# Substitutions in an antibody against a PA domain-containing protein

The target is a PA domain-containing protein from Actinomycetota: MASQALVGKVGTVITAIRGGERAGEVRLMLGGMAHYYLAYAATAIAAGAQILVINNRGARQIDVEPWPVEEGS

Starting antibody Fv, numbered sequentially along each chain (H: marks heavy, L: marks light, and target residues have no prefix): VH: EVQLVQSGAEVKKPGSSVKVSCKASGGLFGFRFISWVRQAPGQGLEWMGAIIPKYNIINYAQKFQGRVTITADESTSTAYMELSSLRSEDTAVYYCARSYVGDSGLGYWGQGTLVTVSS VL: NFMLTQPHSVSESPGKTVTISCTRSSGSIGSDPVQWYQQRPGSAPTTVIYENNKRPSGVPDRFSGSIDSSSNSASLTISGLKTEDEADYYCQSSNYLTNYLIFGGGTKLTVL

In silico complex, binder last:
């Protein structure tokens, strides 16, 4: 069973996520170390954007959603 | 701007339950952690759990597992924390707080809700 | 889970600099970002430092944060102390394996 401790982590898109089953790549900082995952989302997400992990598929594959920036910060 | 407004103080008897509300304004309610943190009189801060409302992602501190239920209603931008089987040591100020830019910290705090448990 | 240990109290005169420590009992201080909260008597906490050393909008630059791997600790430094800085200060980190938030015991700052 894939660890669900990744659900709720915020990370950064490194290679743009294309949407559907066309993965991009995200970086999660876990324990102070960079970890890289193949990432899937319903819609495209650009490199540099923040994401929220919503599911761990296992085998270093995750489902993500946008983590929107705070407007007017 | 982000504001979190909590329901008013409550006096409860041992064995009962309390449900505290936390209404958010200023956006991103569904897309951020809302945490619940309590503080007993003269004591420090204690994390109870958190929710991301849009995805119903919920984490509970093990100490409160089985007694706490955290929920949210996106239509009213309101998070709830219900604590059951109340004991006198549950007397505390209960805060809701929203994450800021990441997943590990809190940026915006509600005003607090005093819950007094006494016979 | 690990513990975050803070001194019970610190004091310093107006205009001076104070440093409040926050020592992590197991695992590296660098593993999980550290936040600092200020709580004045009768008030809700407010965030003064997030992600080790960053300030939210509106927090004066006399508040700074740092971490030190050799002592396995975080520090909140407040320069140019003002009487309004008199408050309780809490450090907080997280456990990335459990997703729990962990608070230090708090430090009462007195400005004499």
């Amino acid at each position: 069973m894939a660890s669900q401790a990744l659900v709720g982590k915020v990370g950064t898109v490194i290679t743009a996520i294309r949407g559907g089953e066309r993965a991009g790549e995200v970086r999660l900082m876990l324990g102070g170390m960079a970890h890289y995952y193949l990432a899937y989302a319903a819609t495209a997400i650009a490199a540099g954007a923040q994401i929220l992990v919503i599911n761990n598929r296992g085998a270093r594959q995750i489902d993500v959603e946008p983590w929107p920036v705070e407007e007017g910060s | 701007e982000v504001q979190l407004v909590q329901s008013g103080a409550e006096v409860k008897k041992p064995g009962s339950s309390v449900k505290v509300s936390c209404k958010a304004s200023g956006g991103l309610f569904g897309f951020r952690f809302i945490s619940w943190v309590r503080q007993a009189p003269g004591q420090g801060l204690e994390w109870m759990g958190a929710i991301i409302p849009k995805y119903n992602i919920i984490n509970y501190a093990q100490k409160f597992q089985g007694r706490v239920t955290i929920t949210a209603d996106e239509s009213t931008s309101t998070a709830y924390m219900e604590l059951s089987s109340l004991r006198s040591e549950d007397t505390a100020v209960y805060y809701c707080a929203r994450s800021y830019v990441g997943d590990s910290g809190l940026g915006y705090w509600g005003q607090g809700t005093l819950v007094t448990v006494s016979s | 889970n690990f513990m975050l240990t803070q001194p019970h109290s610190v004091s310093e005169s107006p205009g001076k600099t104070v440093t409040i420590s926050c020592t992590r009992s197991s695992g590296s201080i660098g593993s999980d970002p550290v936040q600092w909260y200020q709580q004045r008597p009768g008030s809700a906490p407010t965030t003064v430092i997030y992600e080790n050393n960053k300030r939210p909008s509106g927090v004066p630059d006399r508040f700074s944060g740092s971490i030190d791997s050799s002592s396995n600790s975080a520090s909140l430094t407040i320069s140019g102390l003002k009487t309004e800085d008199e408050a309780d200060y809490y450090c907080q980190s997280s456990n990335y394996l459990t997703n729990y938030l962990i608070f230090g015991g708090g430090t009462k700052l007195t400005v004499l």

None of these binders has been made or tested, so all structures and effects on binding are predictions.

## Trial 1: H:L28W and H:F31W

What do two tryptophans in CDR-H1 do?

Result: The pair is predicted to be harmful, and the starting design remains the running best. H:L28 rests against P68 and E70, whereas H:W28 keeps only P68. H:W31 meets P68 just as the phenylalanine does, so the larger rings find no new partner.

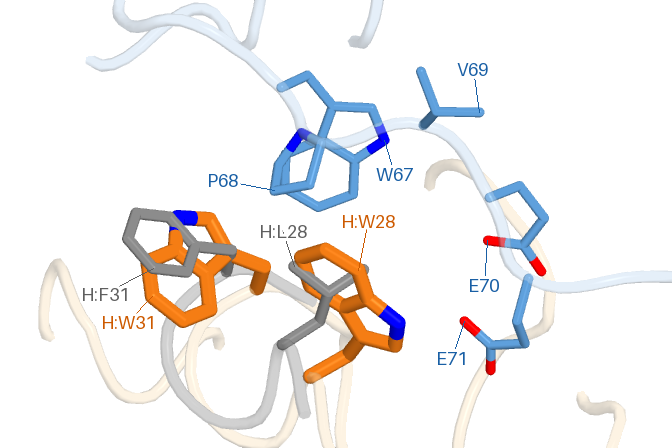
H:L28W and H:F31W near W67 through E71, with old side chains gray, new ones orange and target residues blue. The close-ups each come from a single predicted structure, whose polar contacts are dashed; the discussion ignores those that don't recur across predictions.

## Trial 2: H:Y108N and L:Y96R

Can asparagine and arginine stand in for two tyrosines?

Result: This is predicted to be very harmful. H:Y108 only grazes E70, but L:Y96 lies against L30 and G31 and hydrogen-bonds to K9 through its backbone. Arginine retains only L30, and the backbone bond between L:S31 and G32 also goes. The light-chain substitution is the likelier cause, though it is not isolated.

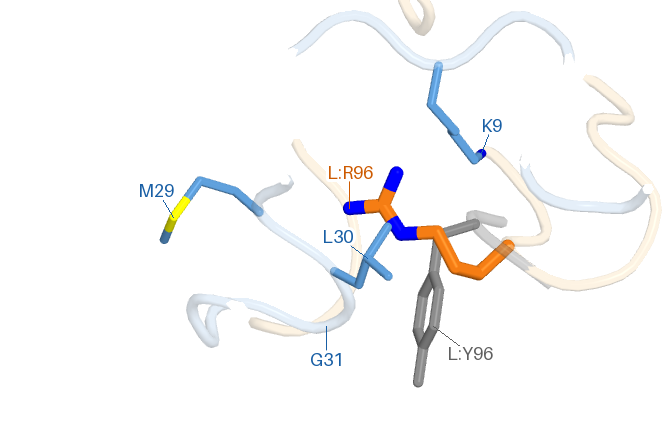
L:Y96R beside K9, L30 and G31.

## Trial 3: L:L97Y

How does an aromatic ring fare at this CDR-L3 position?

Result: It is predicted to be harmful. Leucine and tyrosine both merely brush A5, so the contacts do not explain the difference.

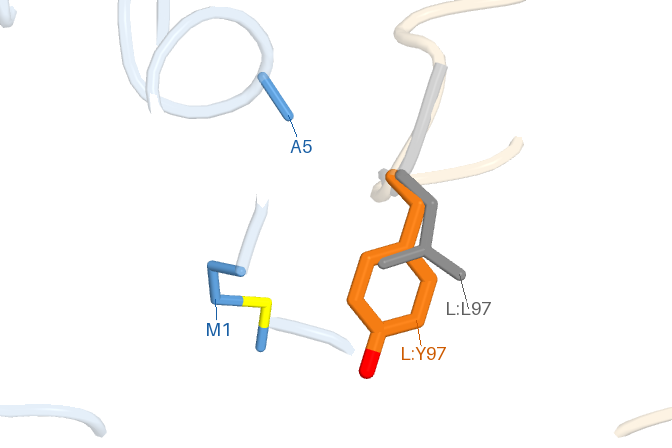
L:L97Y with M1 and A5.

## Trial 4: H:F31I

What happens when a branched aliphatic side chain replaces this CDR-H1 ring?

Result: The substitution is predicted to be helpful and enters the running best. Isoleucine keeps the contact with P68. Nearby, H:K54 gains a salt bridge to E65, and H:Y55 gains a hydrogen bond to E65 while leaving L52. The smaller residue may let CDR-H2 settle against that glutamate.

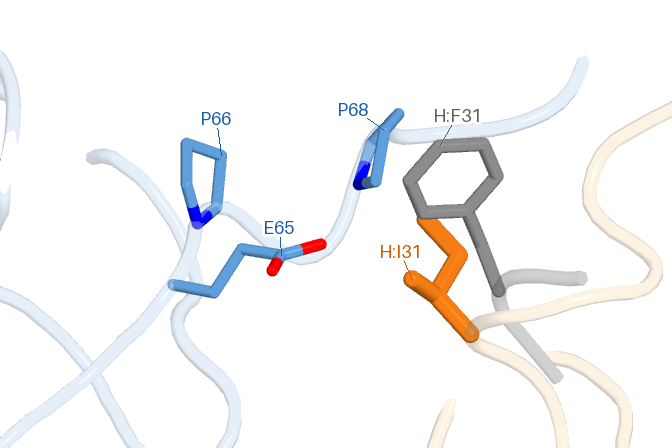
H:F31I near E65, P66 and P68.

## Trial 5: H:Y108F and L:Y96H

Can other aromatic residues replace these tyrosines?

Result: The combination is predicted to be harmful. H:F108 still skims E70. L:H96 preserves the backbone bond to K9 and the contacts with L30 and G31, but misses M1, which tyrosine reaches in the running best. Histidine's smaller, more polar ring may cover this patch less well.

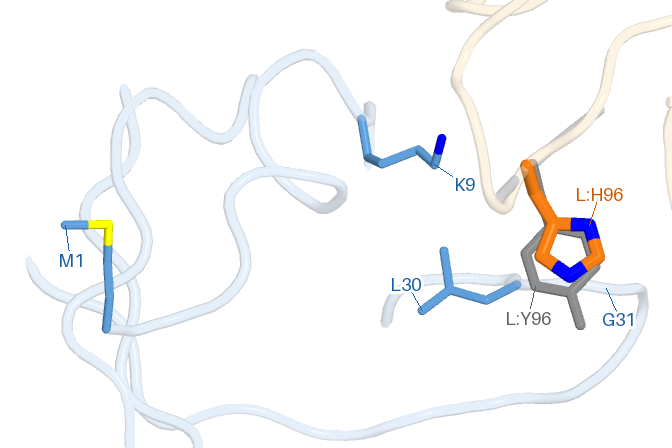
L:Y96H among M1, K9, L30 and G31.

## Trial 6: H:F33Q and H:V101N

What follows from exchanging two hydrophobic side chains for amides?

Result: Together they are predicted to be helpful, and both are carried forward. H:Q33 gives up phenylalanine's contacts with G8 and W67. H:N101 keeps valine's backbone bond to W67, adds contacts with V69 and E70, and hydrogen-bonds to the E70 backbone. H:R32 also comes against E70. This trial alone cannot assign the gain to either substitution.

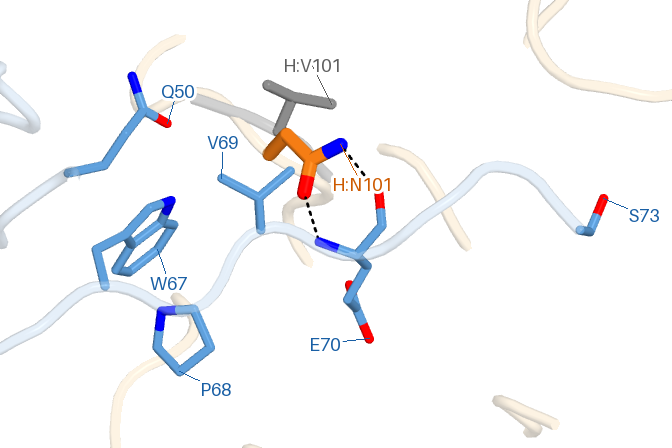
H:V101N with W67, V69, E70 and S73.

## Trial 7: H:D103L and L:S31Q

How does the design respond to leucine in CDR-H3 and glutamine in CDR-L1?

Result: The predicted effect is very harmful. H:D103 hydrogen-bonds to the V10 backbone. Leucine touches G8, K9, V10 and W67, but its side chain cannot make that bond. Since L:Q31 keeps serine's contacts, the lost polar bond is a plausible cause.

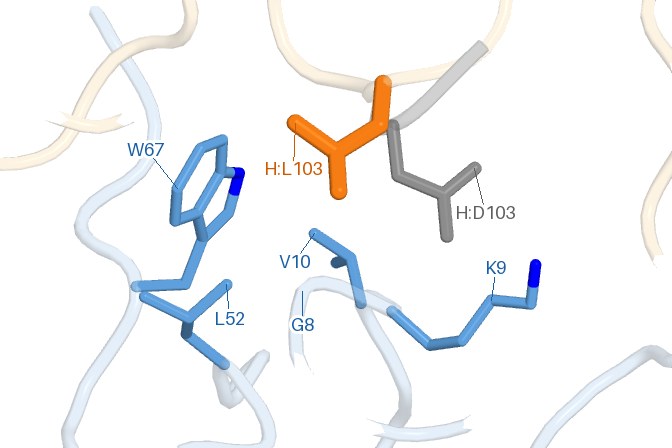
H:D103L beside G8, K9, V10 and W67.

## Trial 8: L:S31N and L:Y96P

What do asparagine and proline do in these light-chain loops?

Result: They are predicted to be very harmful. L:P96 loses the backbone bond to K9 and the contacts with L30 and G31, only grazing A5 and K9. L:N31 stays against G31 but loses its backbone bond to G32. Proline restricts the backbone and lacks an amide hydrogen, so it may distort CDR-L3.

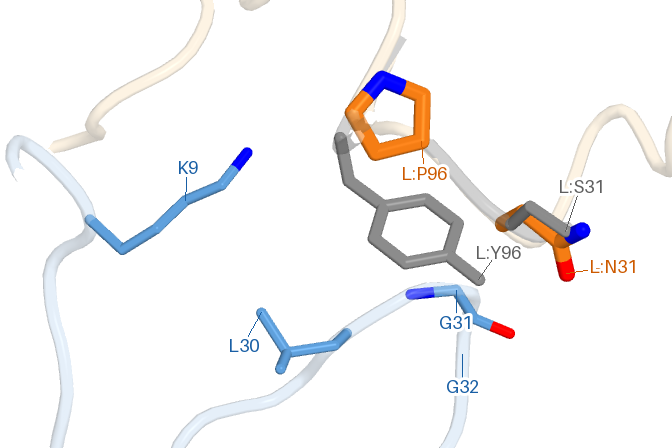
L:Y96P and L:S31N near K9, L30, G31 and G32.

## Trial 9: H:I31F and H:N101W

What if phenylalanine returns to CDR-H1 alongside a tryptophan in CDR-H3?

Result: This pairing is predicted to be harmful. H:F31 touches P68 but loses isoleucine's contact with L52, and H:W101 has no stable partner in place of asparagine's W67, V69 and E70. The bonds from H:K54 and H:Y55 to E65 disappear, mirroring trial 4.

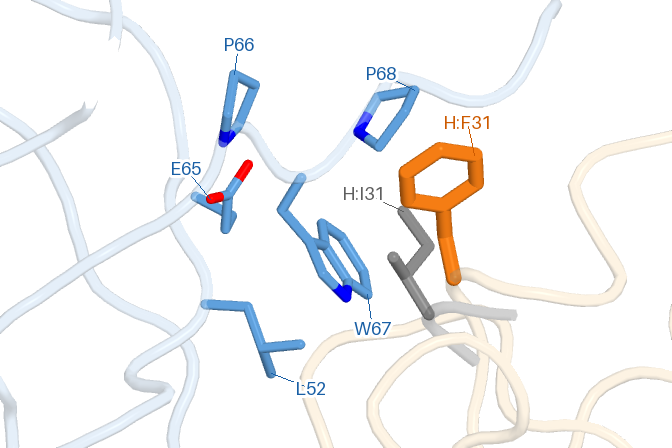
H:I31F with L52, E65 and P68.

## Trial 10: H:N101K and L:L97E

How do two new charges affect the design?

Result: They are predicted to be harmless but bring no gain, so the running best stands. H:K101 trades asparagine's contacts for a hydrogen bond and packing with S73, while H:I31 gains a backbone bond to W67. L:E97, like leucine, hardly reaches A5.

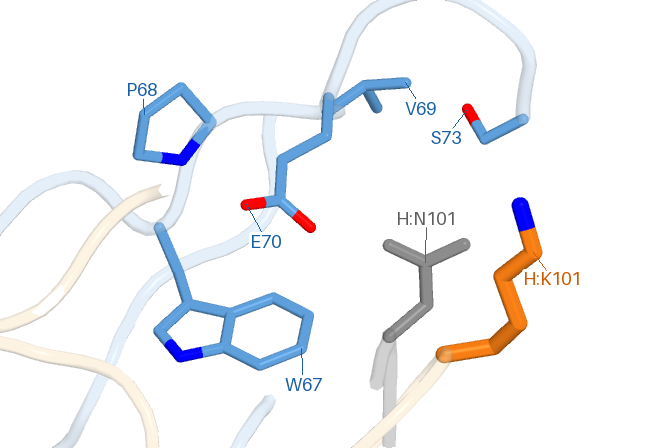
H:N101K near W67, V69, E70 and S73.

## Trial 11: H:N101V

What does restoring this valine alone do?

Result: The reversion is predicted to be harmless, and the running best keeps asparagine. Valine only brushes Q50, W67 and S73, yet losing asparagine's hydrogen bonds costs little. This suggests that the gain in trial 6 owes more to H:F33Q, for reasons the contacts do not reveal.

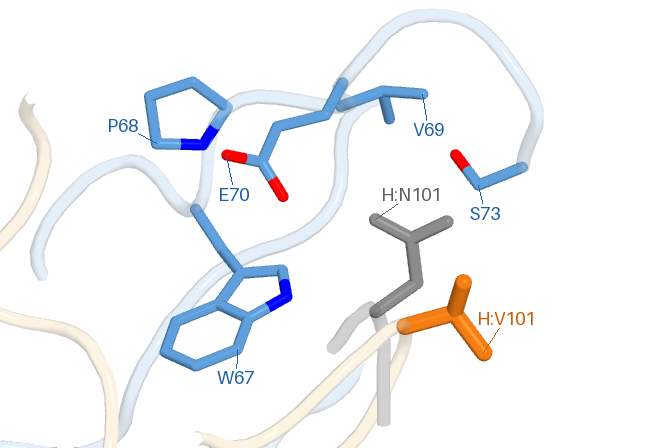
H:N101V beside W67, V69, E70 and S73.

## Trial 12: H:Y100F and L:Y96D

What happens when one tyrosine loses its hydroxyl and another becomes aspartate?

Result: A very harmful effect is predicted. H:F100 stays against E70 but loses hydrogen bonds to the E71 and G72 backbones. L:D96 keeps K9 and L30, and hydrogen-bonds to the G31 backbone instead of packing there. L:N99 also loses its bond to A5. Either substitution could be responsible.

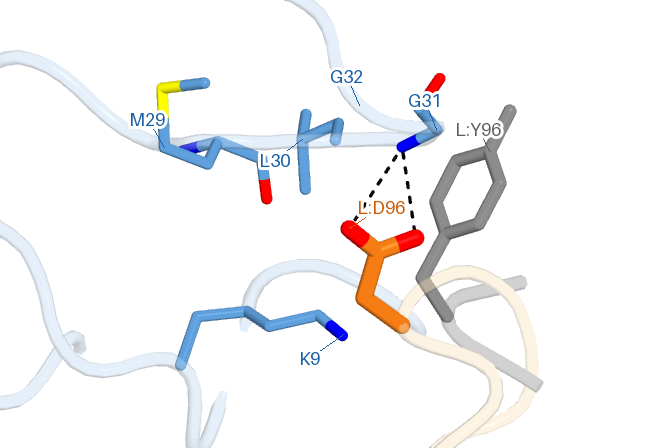
L:Y96D with K9, L30, G31 and G32.

## Trial 13: H:S99A and H:D103R

How does CDR-H3 take an alanine and a charge reversal?

Result: The two are predicted to be very harmful. Alanine loses only a glancing contact with W67. H:R103 abandons K9 and V10, bonding instead to the V7 and G8 backbones. A positive side chain probably suits the neighborhood of K9 poorly and, like leucine, fails to replace the V10 bond.

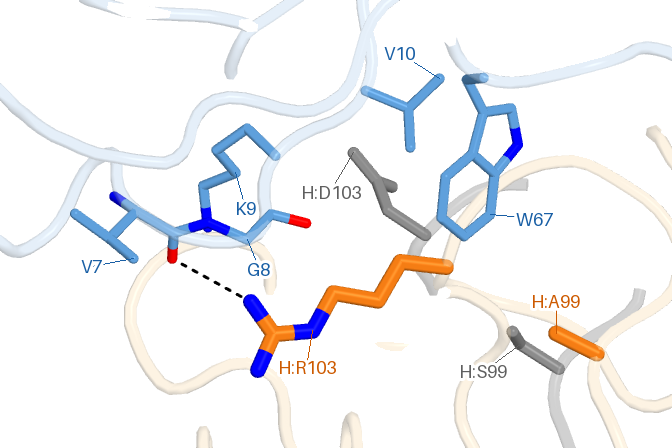
H:D103R and H:S99A near V7 through V10 and W67.

## Trial 14: H:N101F and L:Y100E

What comes of adding a ring to CDR-H3 and an acid to CDR-L3?

Result: The change is predicted to be harmless, leaving the running best as it is. H:F101 makes no lasting contact, again suggesting that asparagine's bonds are dispensable. Neither L:Y100 nor L:E100 engages the target.

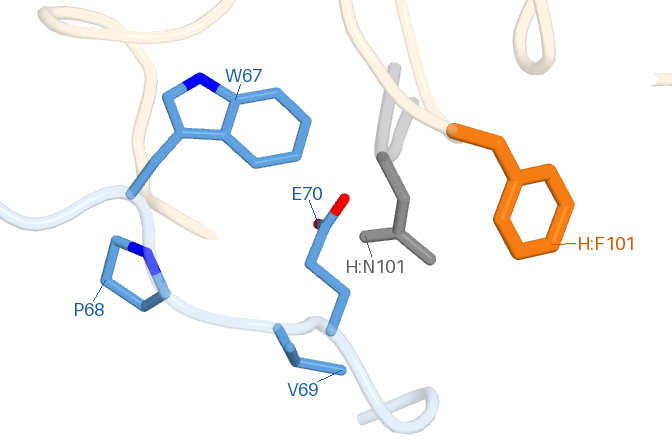
H:N101F beside W67 through E70.

## Trial 15: H:Q33Y and H:D103E

What do a tyrosine in CDR-H1 and a longer acid in CDR-H3 do?

Result: The pair is predicted to be helpful and joins the running best. Where glutamine has no stable partner, H:Y33 lies against G8 and hydrogen-bonds to its backbone, which glycine leaves accessible. H:E103 preserves aspartate's charge, its contacts with K9 and V10, and the V10 bond. H:I52 gains W67 and H:Y55 regains L52, although the H:K54 salt bridge is lost. Neither substitution is tried alone.

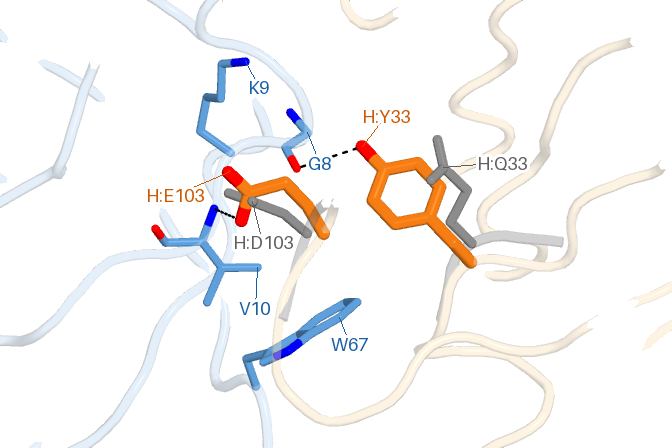
H:D103E and H:Q33Y with G8, K9, V10 and W67.

## Trial 16: L:S31G

Does removing this CDR-L1 side chain matter?

Result: Removal is predicted to be harmless, and serine stays in the running best. Glycine loses the packing against G31 but keeps the bond to G32, which joins two backbones and needs no side chain.

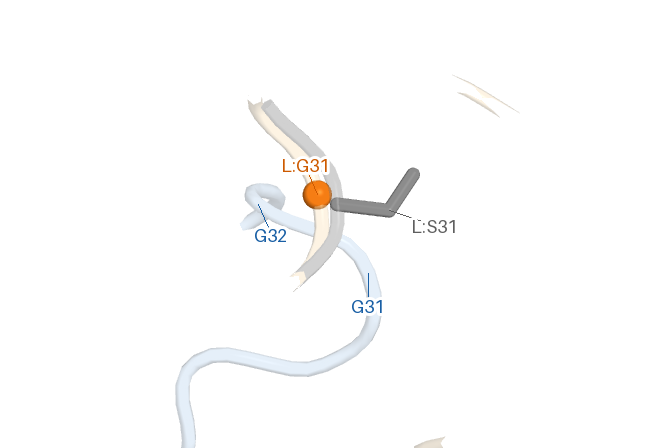
L:S31G next to G31 and G32.

## Trial 17: H:R32I and H:R98H

Can isoleucine and histidine replace two arginines?

Result: The exchange is predicted to be very harmful. Both arginines form salt bridges with E70, and H:R32 also lies against W67 and bonds to the P68 backbone. H:I32 only grazes W67, and H:H98 scarcely reaches E70. Leaving that glutamate without its positive partners probably explains much of the loss.

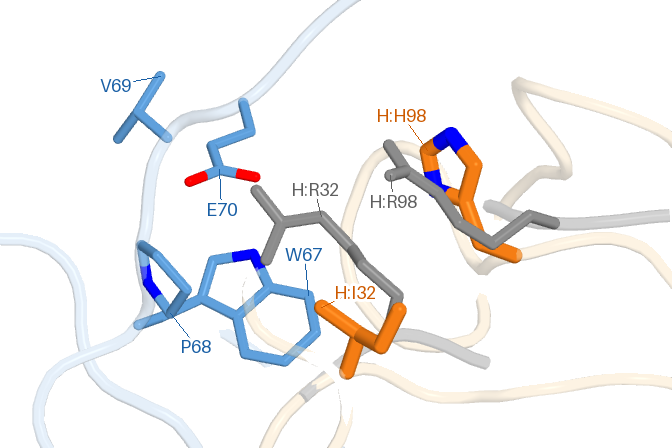
H:R32I and H:R98H near W67 through E70.

## Trial 18: H:Y33E and H:I57T

How do glutamate in CDR-H1 and threonine in CDR-H2 fare?

Result: They are predicted to be very harmful. H:E33 loses both the packing and the hydrogen bond at G8, and H:T57 keeps V7 but not G8. H:I52 and H:Y55 also leave L52, suggesting that the whole hydrophobic patch loosens.

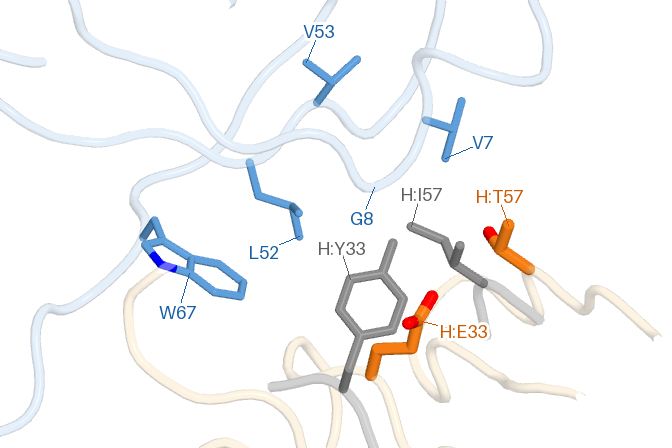
H:I57T and H:Y33E with V7, G8, L52 and W67.

## The final design: H:F31I, H:F33Y, H:V101N and H:D103E

The overall best comes from trial 15: VH: EVQLVQSGAEVKKPGSSVKVSCKASGGLFGIRYISWVRQAPGQGLEWMGAIIPKYNIINYAQKFQGRVTITADESTSTAYMELSSLRSEDTAVYYCARSYNGESGLGYWGQGTLVTVSS VL: NFMLTQPHSVSESPGKTVTISCTRSSGSIGSDPVQWYQQRPGSAPTTVIYENNKRPSGVPDRFSGSIDSSSNSASLTISGLKTEDEADYYCQSSNYLTNYLIFGGGTKLTVL

Its substitutions together are predicted to be very helpful relative to the start, and its interface is modelled with confidence.

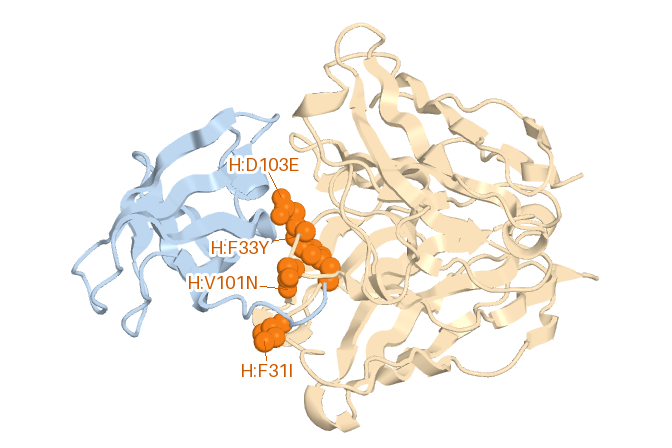
The final complex, with the target pale blue, the binder pale orange and side chains that differ from the start as orange spheres.

## What this target wants from a binder

The predictions favor complementary charges at two sites: arginines at H:32 and H:98 for E70, and an acid at H:103 that lies against K9 and bonds to the V10 backbone. They also favor tyrosine at L:96, covering M1, L30 and G31, and tyrosine at H:33 with isoleucine at H:57 around V7 and G8. These preferences rest on paired substitutions. Single substitutions support isoleucine over phenylalanine at H:31, beside P68, and leucine over tyrosine at L:97. H:I52, H:Y55 and L:N99 also contribute contacts but are never varied.

H:101 accepts asparagine, valine, lysine or phenylalanine, and L:31 accepts glycine, so a modelled contact is not always a necessary one. The predictions argue against removing both arginines, putting leucine or arginine at H:103, replacing L:Y96, crowding CDR-H1 with tryptophans, or combining an acid at H:33 with threonine at H:57.